Side-chain preferences of a minibinder against a fungal CFEM protein

A tyrosine on one helix of the target lies against two helices of the binder, forming an aromatic centre in a site otherwise rich in serines and acidic residues. The target is an extracellular membrane protein from Aspergillaceae that contains a CFEM domain, and the binder is a 92-residue miniprotein. Every structure and outcome described here comes from prediction rather than measurement.

Target sequence: MKLLATFLLLAAAVSACSDPAYRCKNPQGTKSADYSKTVEICSEVADGAKMCYCYGAAEDYCYLENAEKVKKFIDYCKREDPWYAAAC

Starting binder sequence: GEARRLARALLDAIDPLAHILDLALANPEGVRQARRGLRRNARTIRALQRRYRRFRRTTPNLESPSAKRVIFIYRVFAGLHERVVATLRAAN

Folding the sequences together gives this model.
């Protein structure tokens, strides 16, 4: 019951990623910094973007609805060195 | 304006909440550290919740790009806060 209730809360807040989904990463950063940056860039890409759970990485990613949004997300992550975008 | 400032404040609060969640999921010592961290952030969290409610009440066009961005970020902030609380409750 507790595990199921926790799962339902997660499912209501964040669903599993569909392809394509990306995360901003800093090679010398922290998981929380990567998460915060990803939320920031995802919110800037706007329409059609949403946070989702990337099963393979066990972390939240930004789902992007089309190739134009993917390019925008990648470009926005790379605005600062050494940030880059990684696919789910 | 207020949309931009609130979006920044919410993003700033997401960072420590994400770290708190990582601690809560790590081990029993991490759980203790996460509880302390949540207590230290409690006033900020409550203030942001109130500020967001006021933002929604006082913003003429919630469909504007800047308002949509605040709403997006708030959903993440609120969901993250709920995940922290649920994780810490389950650890009891």
């Amino acid at each position: 019951m507790k595990l199921l209730a926790t799962f339902l809360l997660l499912a209501a807040a964040v669903s599993a990623c569909s392809d394509p989904a990306y995360r901003c990463k800093n090679p010398q950063g922290t998981k929380s910094a990567d998460y915060s940056k990803t939320v920031e860039i995802c919110s800037e890409v706007a329409d059609g973007a949403k946070m989702c759970y990337c099963y393979g990485a066990a972390e939240d990613y930004c789902y992007l609805e089309n190739a134009e949004k993917v390019k925008k997300f990648i470009d926005y992550c790379k605005r600062e060195d050494p940030w880059y975008a990684a696919a789910c | 304006g207020e949309a931009r400032r609130l979006a920044r404040a919410l993003l700033d609060a997401i960072d420590p909440l994400a770290h708190i969640l990582d601690l809560a999921l790590a081990n029993p010592e991490g759980v203790r550290q996460a509880r302390r961290g949540l207590r230290r952030n409690a006033r900020t969290i409550r203030a942001l919740q109130r500020r967001y409610r006021r933002f929604r009440r006082t913003t003429p066009n919630l469909e504007s790009p800047s308002a949509k961005r605040v709403i997006f970020i708030y959903r993440v902030f609120a969901g993250l806060h709920e995940r922290v609380v649920a994780t810490l409750r389950a650890a009891n």

In the starting model, binder Ile14, Ala18 and Val76 surround that tyrosine, Tyr35, while binder Phe72 rests against target Cys42, Ser43, Lys50 and Met51. Binder Arg8, Lys68, Arg69 and Arg83 form salt bridges with target Glu40, Asp47, Glu44 and Asp60, respectively. Each mutant is made from, and compared with, the best design so far, called the reference.

Mutating lysine 68 to arginine and phenylalanine 72 to tyrosine lowers predicted affinity relative to the starting design, which remains the reference. Both positions lie on binder helix 3. Arg68 keeps the salt bridge to target Asp47. Tyr72 hydrogen-bonds to the backbone of target Met51 but retains only Ser43 among its packing partners, suggesting that accommodating the hydroxyl displaces the ring.

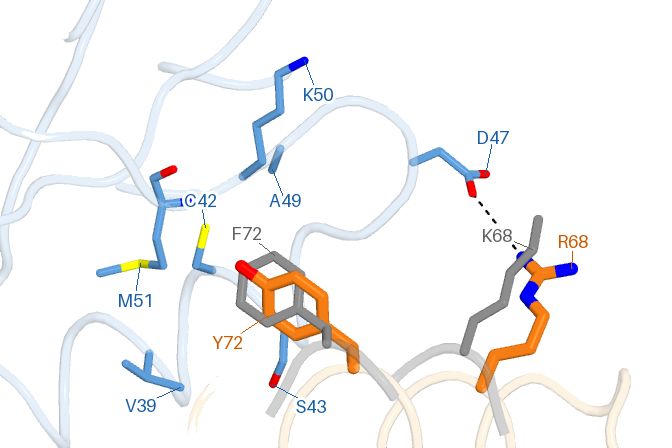
Lysine 68 to arginine and phenylalanine 72 to tyrosine, with old side chains gray, new ones orange, and target residues including Ser43, Asp47 and Met51 blue. In every panel, a dashed line is a polar contact in that particular model; the discussion ignores those that don't recur across predictions.

Changing aspartate 15 and aspartate 22 to glutamate tightens the binder's modelled hold. On helix 1, position 15 exchanges hydrogen bonds with target Ser32 and Ser36 for packing across Ser32, Ala33 and Ser36, while Glu22 settles against target Lys31, which the aspartate only grazed. An extra methylene may improve reach at either site without altering charge. Both mutations are carried forward.

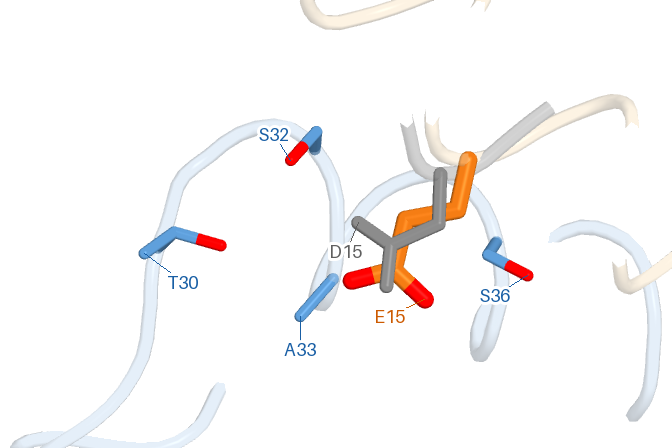
Aspartate 15 to glutamate, beside target Thr30, Ser32, Ala33 and Ser36.

Within helix 3, the combination of phenylalanine 72 to leucine, valine 76 to methionine and arginine 83 to isoleucine strongly disfavors predicted binding and is discarded. The mutant cannot be placed reliably, so only the old contacts offer clues. It removes the aromatic ring beside target Met51, lengthens a compact side chain against Tyr35 and Val39, and deletes the charge paired with Asp60.

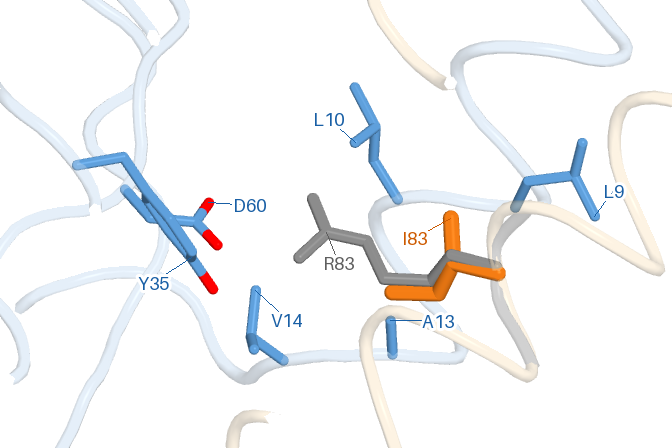
Arginine 83 to isoleucine, laid onto the reference pose near target Ala13, Tyr35 and Asp60.

With isoleucine 14 to tyrosine and alanine 86 to glutamine, computed affinity falls far below the reference, and neither is kept. Tyr14 adds target Val39 to its contacts with Tyr35 and Ser36, and Gln86 brushes target Leu9. Elsewhere, binder Glu15 loses target Ser36, and target Met51 shifts from binder Phe72 to Val76. The larger ring may disturb the fit of both helices.

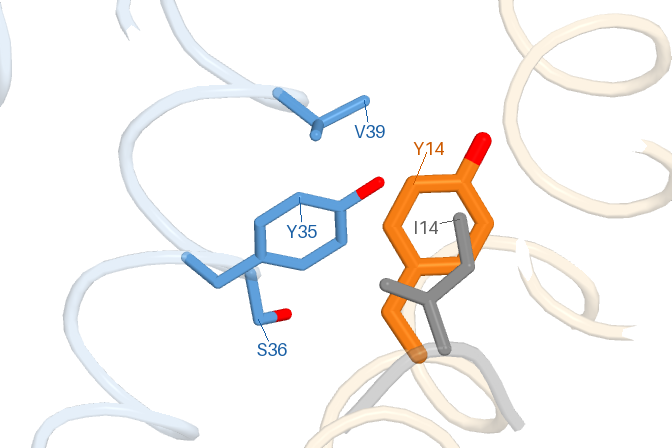
Isoleucine 14 to tyrosine, beside target Tyr35, Ser36 and Val39.

Changing glutamate 15 to serine and isoleucine 73 to threonine makes the predicted hold much looser, so the reference stands. No dependable complex emerges. Both replacements are smaller, and could withdraw packing from target Ser32, Ala33 and Ser36 at one end of the site and Ser43 at the other.

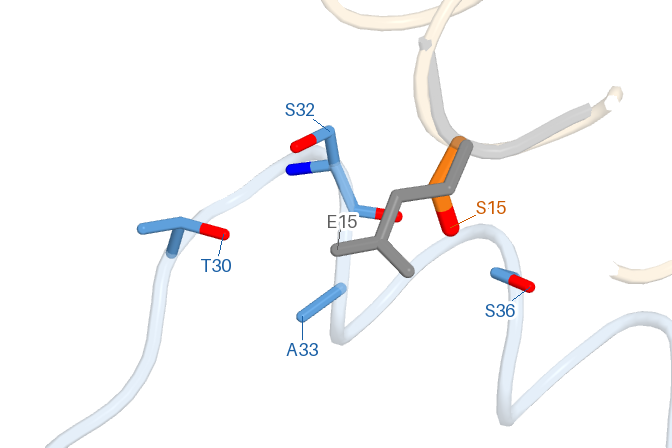
Glutamate 15 to serine, laid onto the reference pose near target Ser32, Ala33 and Ser36.

On helix 1, histidine 19 to tyrosine with glutamate 22 to glycine strongly disfavors modelled binding and is set aside. The original residues have only modest contacts, with target Ser32 and Lys31 respectively, and the mutant's placement is uncertain. Those contacts hardly explain so large a loss, although glycine may destabilize the helix.

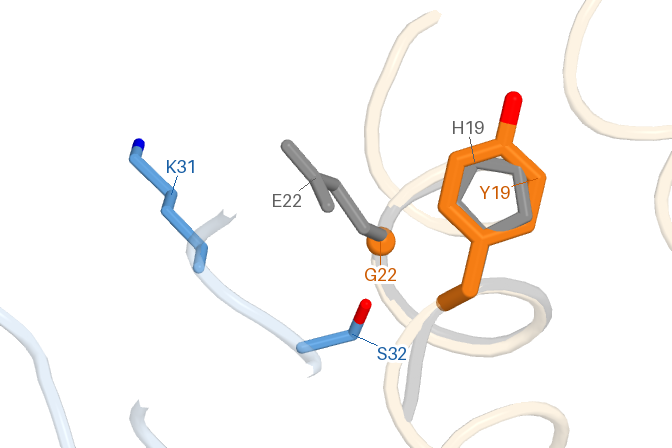
Histidine 19 to tyrosine and glutamate 22 to glycine, overlaid on the reference pose beside target Lys31 and Ser32.

Mutating leucine 25 to glycine, lysine 68 to arginine and asparagine 92 to glutamine improves predicted affinity, and all three enter the reference. Lys68 has no stable partner in the preceding reference, whereas Arg68 recovers the salt bridge to target Asp47, perhaps through its longer reach. Leu25 only skims target Lys2, and neither Gly25 nor the terminal residue 92 holds a contact. The bridge is a plausible explanation, but its contribution is not isolated.

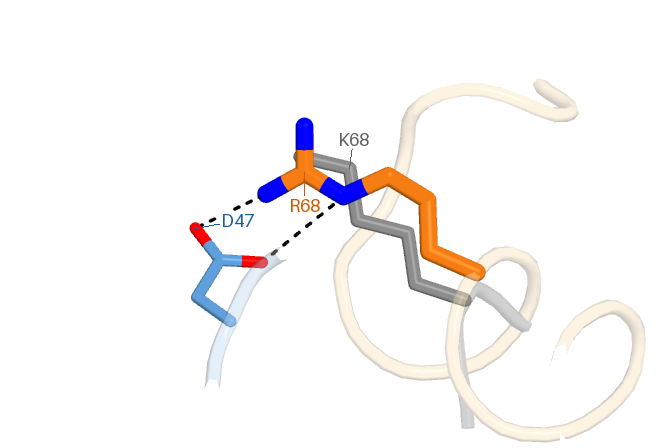
Lysine 68 to arginine, beside target Asp47.

Changing leucine 21 to methionine and arginine 69 to threonine greatly loosens the computed hold, and both are dropped. The binding geometry is unresolved. In the reference, Leu21 has no persistent target contact, but Arg69 packs and hydrogen-bonds with target Ser43 and pairs with Glu44. Threonine lacks the length and charge to do all of this.

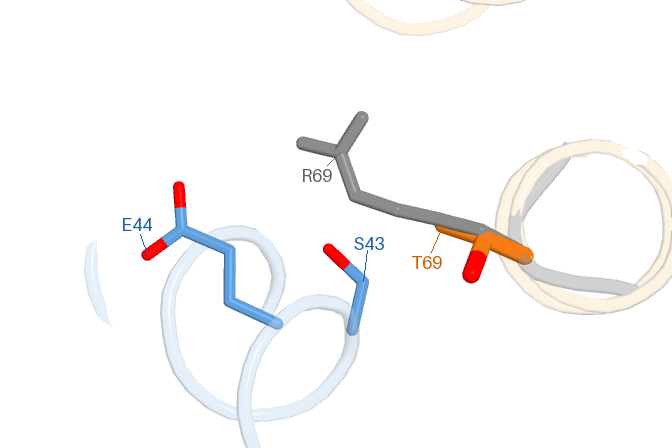
Arginine 69 to threonine, laid onto the reference pose near target Ser43 and Glu44.

Together, histidine 19 to aspartate, arginine 69 to histidine and phenylalanine 72 to isoleucine strongly disfavor predicted binding, leaving the reference unchanged. His69 keeps target Ser43 but loses the Glu44 bridge. Ile72 also keeps Ser43, giving up target Cys42, Ala49, Lys50 and Met51, and binder Glu15 loses target Ser36. A new hydrogen bond from Asp19 to target Ser32 and a bridge from Glu22 to target Lys31 apparently cannot compensate.

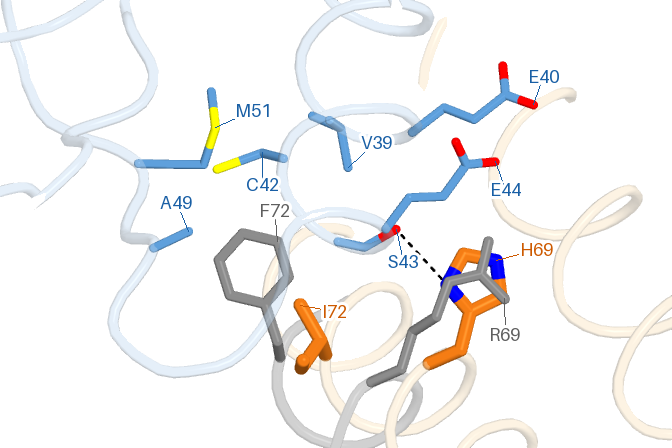
Arginine 69 to histidine and phenylalanine 72 to isoleucine, near target Cys42, Ser43, Glu44, Ala49 and Met51.

With glutamate 22 to aspartate and isoleucine 73 to leucine, expected affinity stays about the same, and the reference is retained. Position 22 remains at the fringe of target Lys31 and Ser32, and Leu73 lies against target Ser43 as isoleucine does. These conservative exchanges seem tolerated, even though binder Leu11 and Ile14 lose some contact around target Ser36 and Val39.

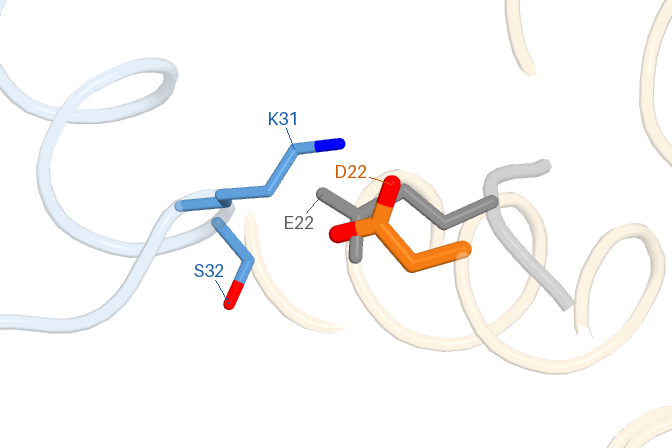
Glutamate 22 to aspartate, beside target Lys31 and Ser32.

Changing glutamate 15 to leucine and arginine 69 to serine leaves a far weaker predicted hold, and the pair is not adopted. Without a credible bound model, the cause is uncertain. Leucine would bring a nonpolar tip to target Ser32 and Ser36, while serine cannot form the salt bridge to target Glu44.

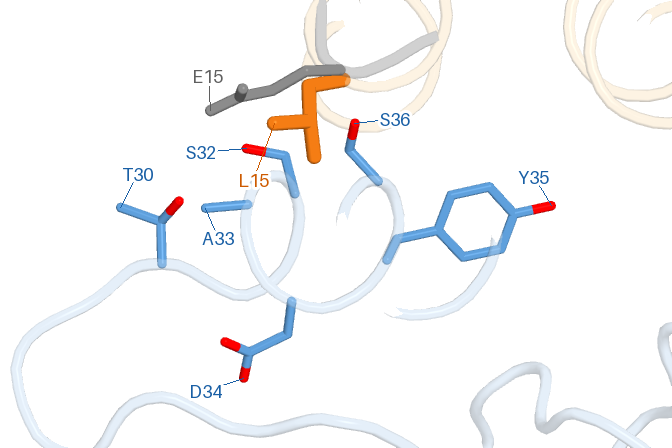
Glutamate 15 to leucine, overlaid on the reference pose near target Ser32, Ala33 and Ser36.

Within the binding face, isoleucine 14 to tryptophan with arginine 83 to methionine heavily disfavors computed binding and is discarded. The mutant has no reliable placement. A bulky indole may crowd target Tyr35 and Ser36, as suspected for tyrosine at this position, and methionine offers no charge to target Asp60.

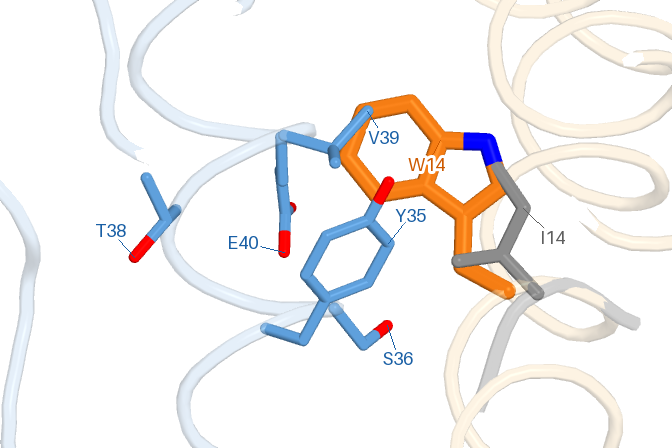
Isoleucine 14 to tryptophan, laid onto the reference pose near target Tyr35, Ser36 and Val39.

Mutating leucine 11 to histidine, glutamate 15 to aspartate and alanine 90 to methionine sharply reduces predicted affinity, so the reference stays. His11 hydrogen-bonds to target Ser36 but leaves Val39, and binder Arg8 loses its bridge to target Glu40. Asp15 bonds to target Ser32 and the Ala33 backbone but leaves Ser36, while position 90 loses its faint contact with target Lys2 and Ala5. The added hydrogen bonds seem a poor exchange for packing and charge pairing.

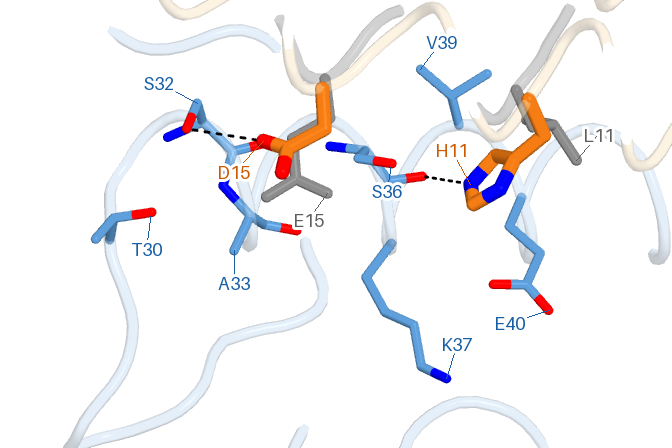
Leucine 11 to histidine and glutamate 15 to aspartate, near target Ser32, Ala33, Ser36, Val39 and Glu40.

Changing glutamate 22 to tryptophan and arginine 69 to alanine makes the modelled hold much looser, and neither is carried forward. No trustworthy arrangement is found. Alanine removes the chemistry that engages target Ser43 and Glu44, though a large ring near target Lys31 could also contribute.

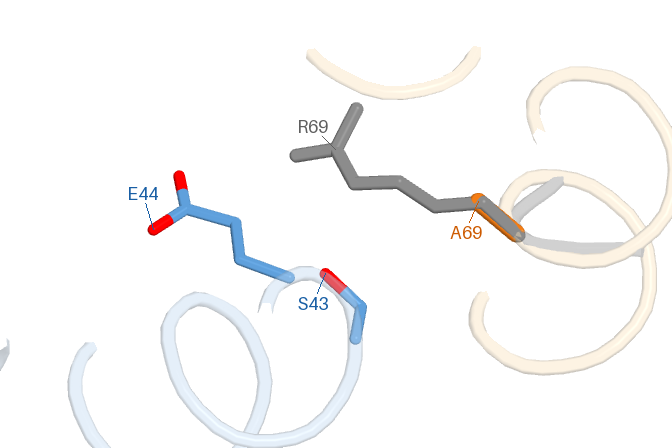
Arginine 69 to alanine, overlaid on the reference pose beside target Ser43 and Glu44.

Across the two binding helices, glutamate 15 to aspartate, phenylalanine 72 to isoleucine and leucine 80 to serine strongly disfavor predicted binding and are dropped. The new contacts cannot be assigned with confidence. All three side chains shrink, probably thinning the packing against target Ser36, Met51 and Tyr35, respectively.

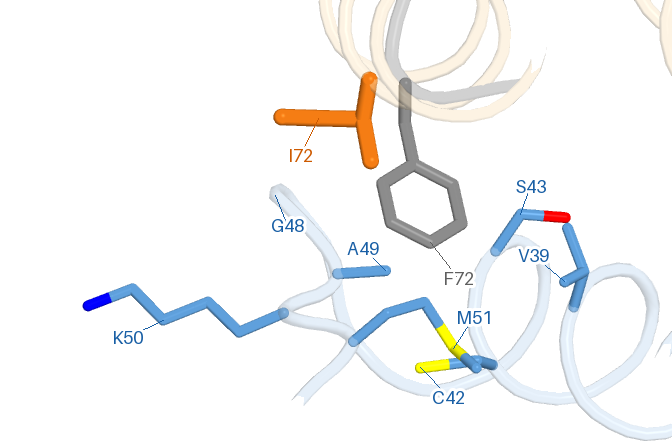
Phenylalanine 72 to isoleucine, near target Cys42, Ser43, Ala49, Lys50 and Met51.

With glutamate 22 to aspartate, arginine 69 to aspartate and alanine 90 to isoleucine, computed affinity drops far below the reference, which is retained. Asp22 stays peripheral and Ile90 has no lasting contact. Asp69 scarcely reaches target Ser43 and replaces the positive partner of target Glu44 with a like charge, making it the likeliest cause.

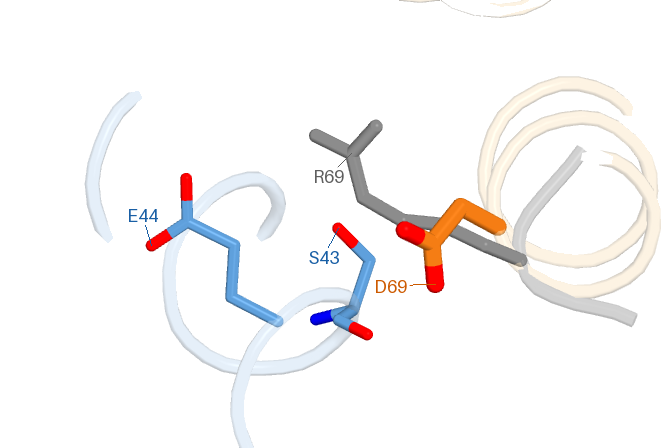
Arginine 69 to aspartate, beside target Ser43 and Glu44.

The best design overall carries aspartates 15 and 22 to glutamate, leucine 25 to glycine, lysine 68 to arginine and asparagine 92 to glutamine. It is predicted to bind far better than the starting design, with a confidently modelled interface.

Final binder sequence: GEARRLARALLDAIEPLAHILELAGANPEGVRQARRGLRRNARTIRALQRRYRRFRRTTPNLESPSARRVIFIYRVFAGLHERVVATLRAAQ

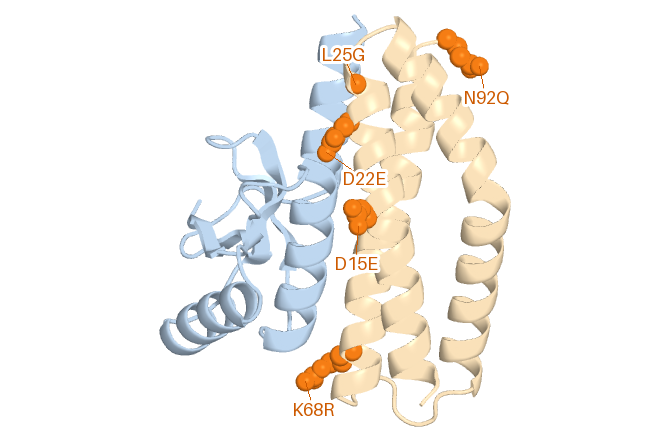
The final complex, with the target pale blue, the binder pale orange, and side chains that differ from the start shown as orange spheres.

For this target, the predictions favor a closely fitted nonpolar centre bordered by positive charge. Binder Leu11, Ile14, Ala18, Val76 and Leu80 supply aliphatic packing around target Tyr35 and Val39, and Phe72 spans the surface from target Cys42 to Met51. Arginines at binder positions 8, 68, 69 and 83 meet target Glu40, Asp47, Glu44 and Asp60, while glutamate at 15 suits the patch around target Ser32. Binder position 22 appears to accept either acid, and 73 either isoleucine or leucine. Since the mutations come in groups, individual preferences remain inferences, but the predictions argue against replacing Arg69 or Phe72, neutralizing Arg83, placing an aromatic ring at 14, or trading established packing for extra hydrogen bonds.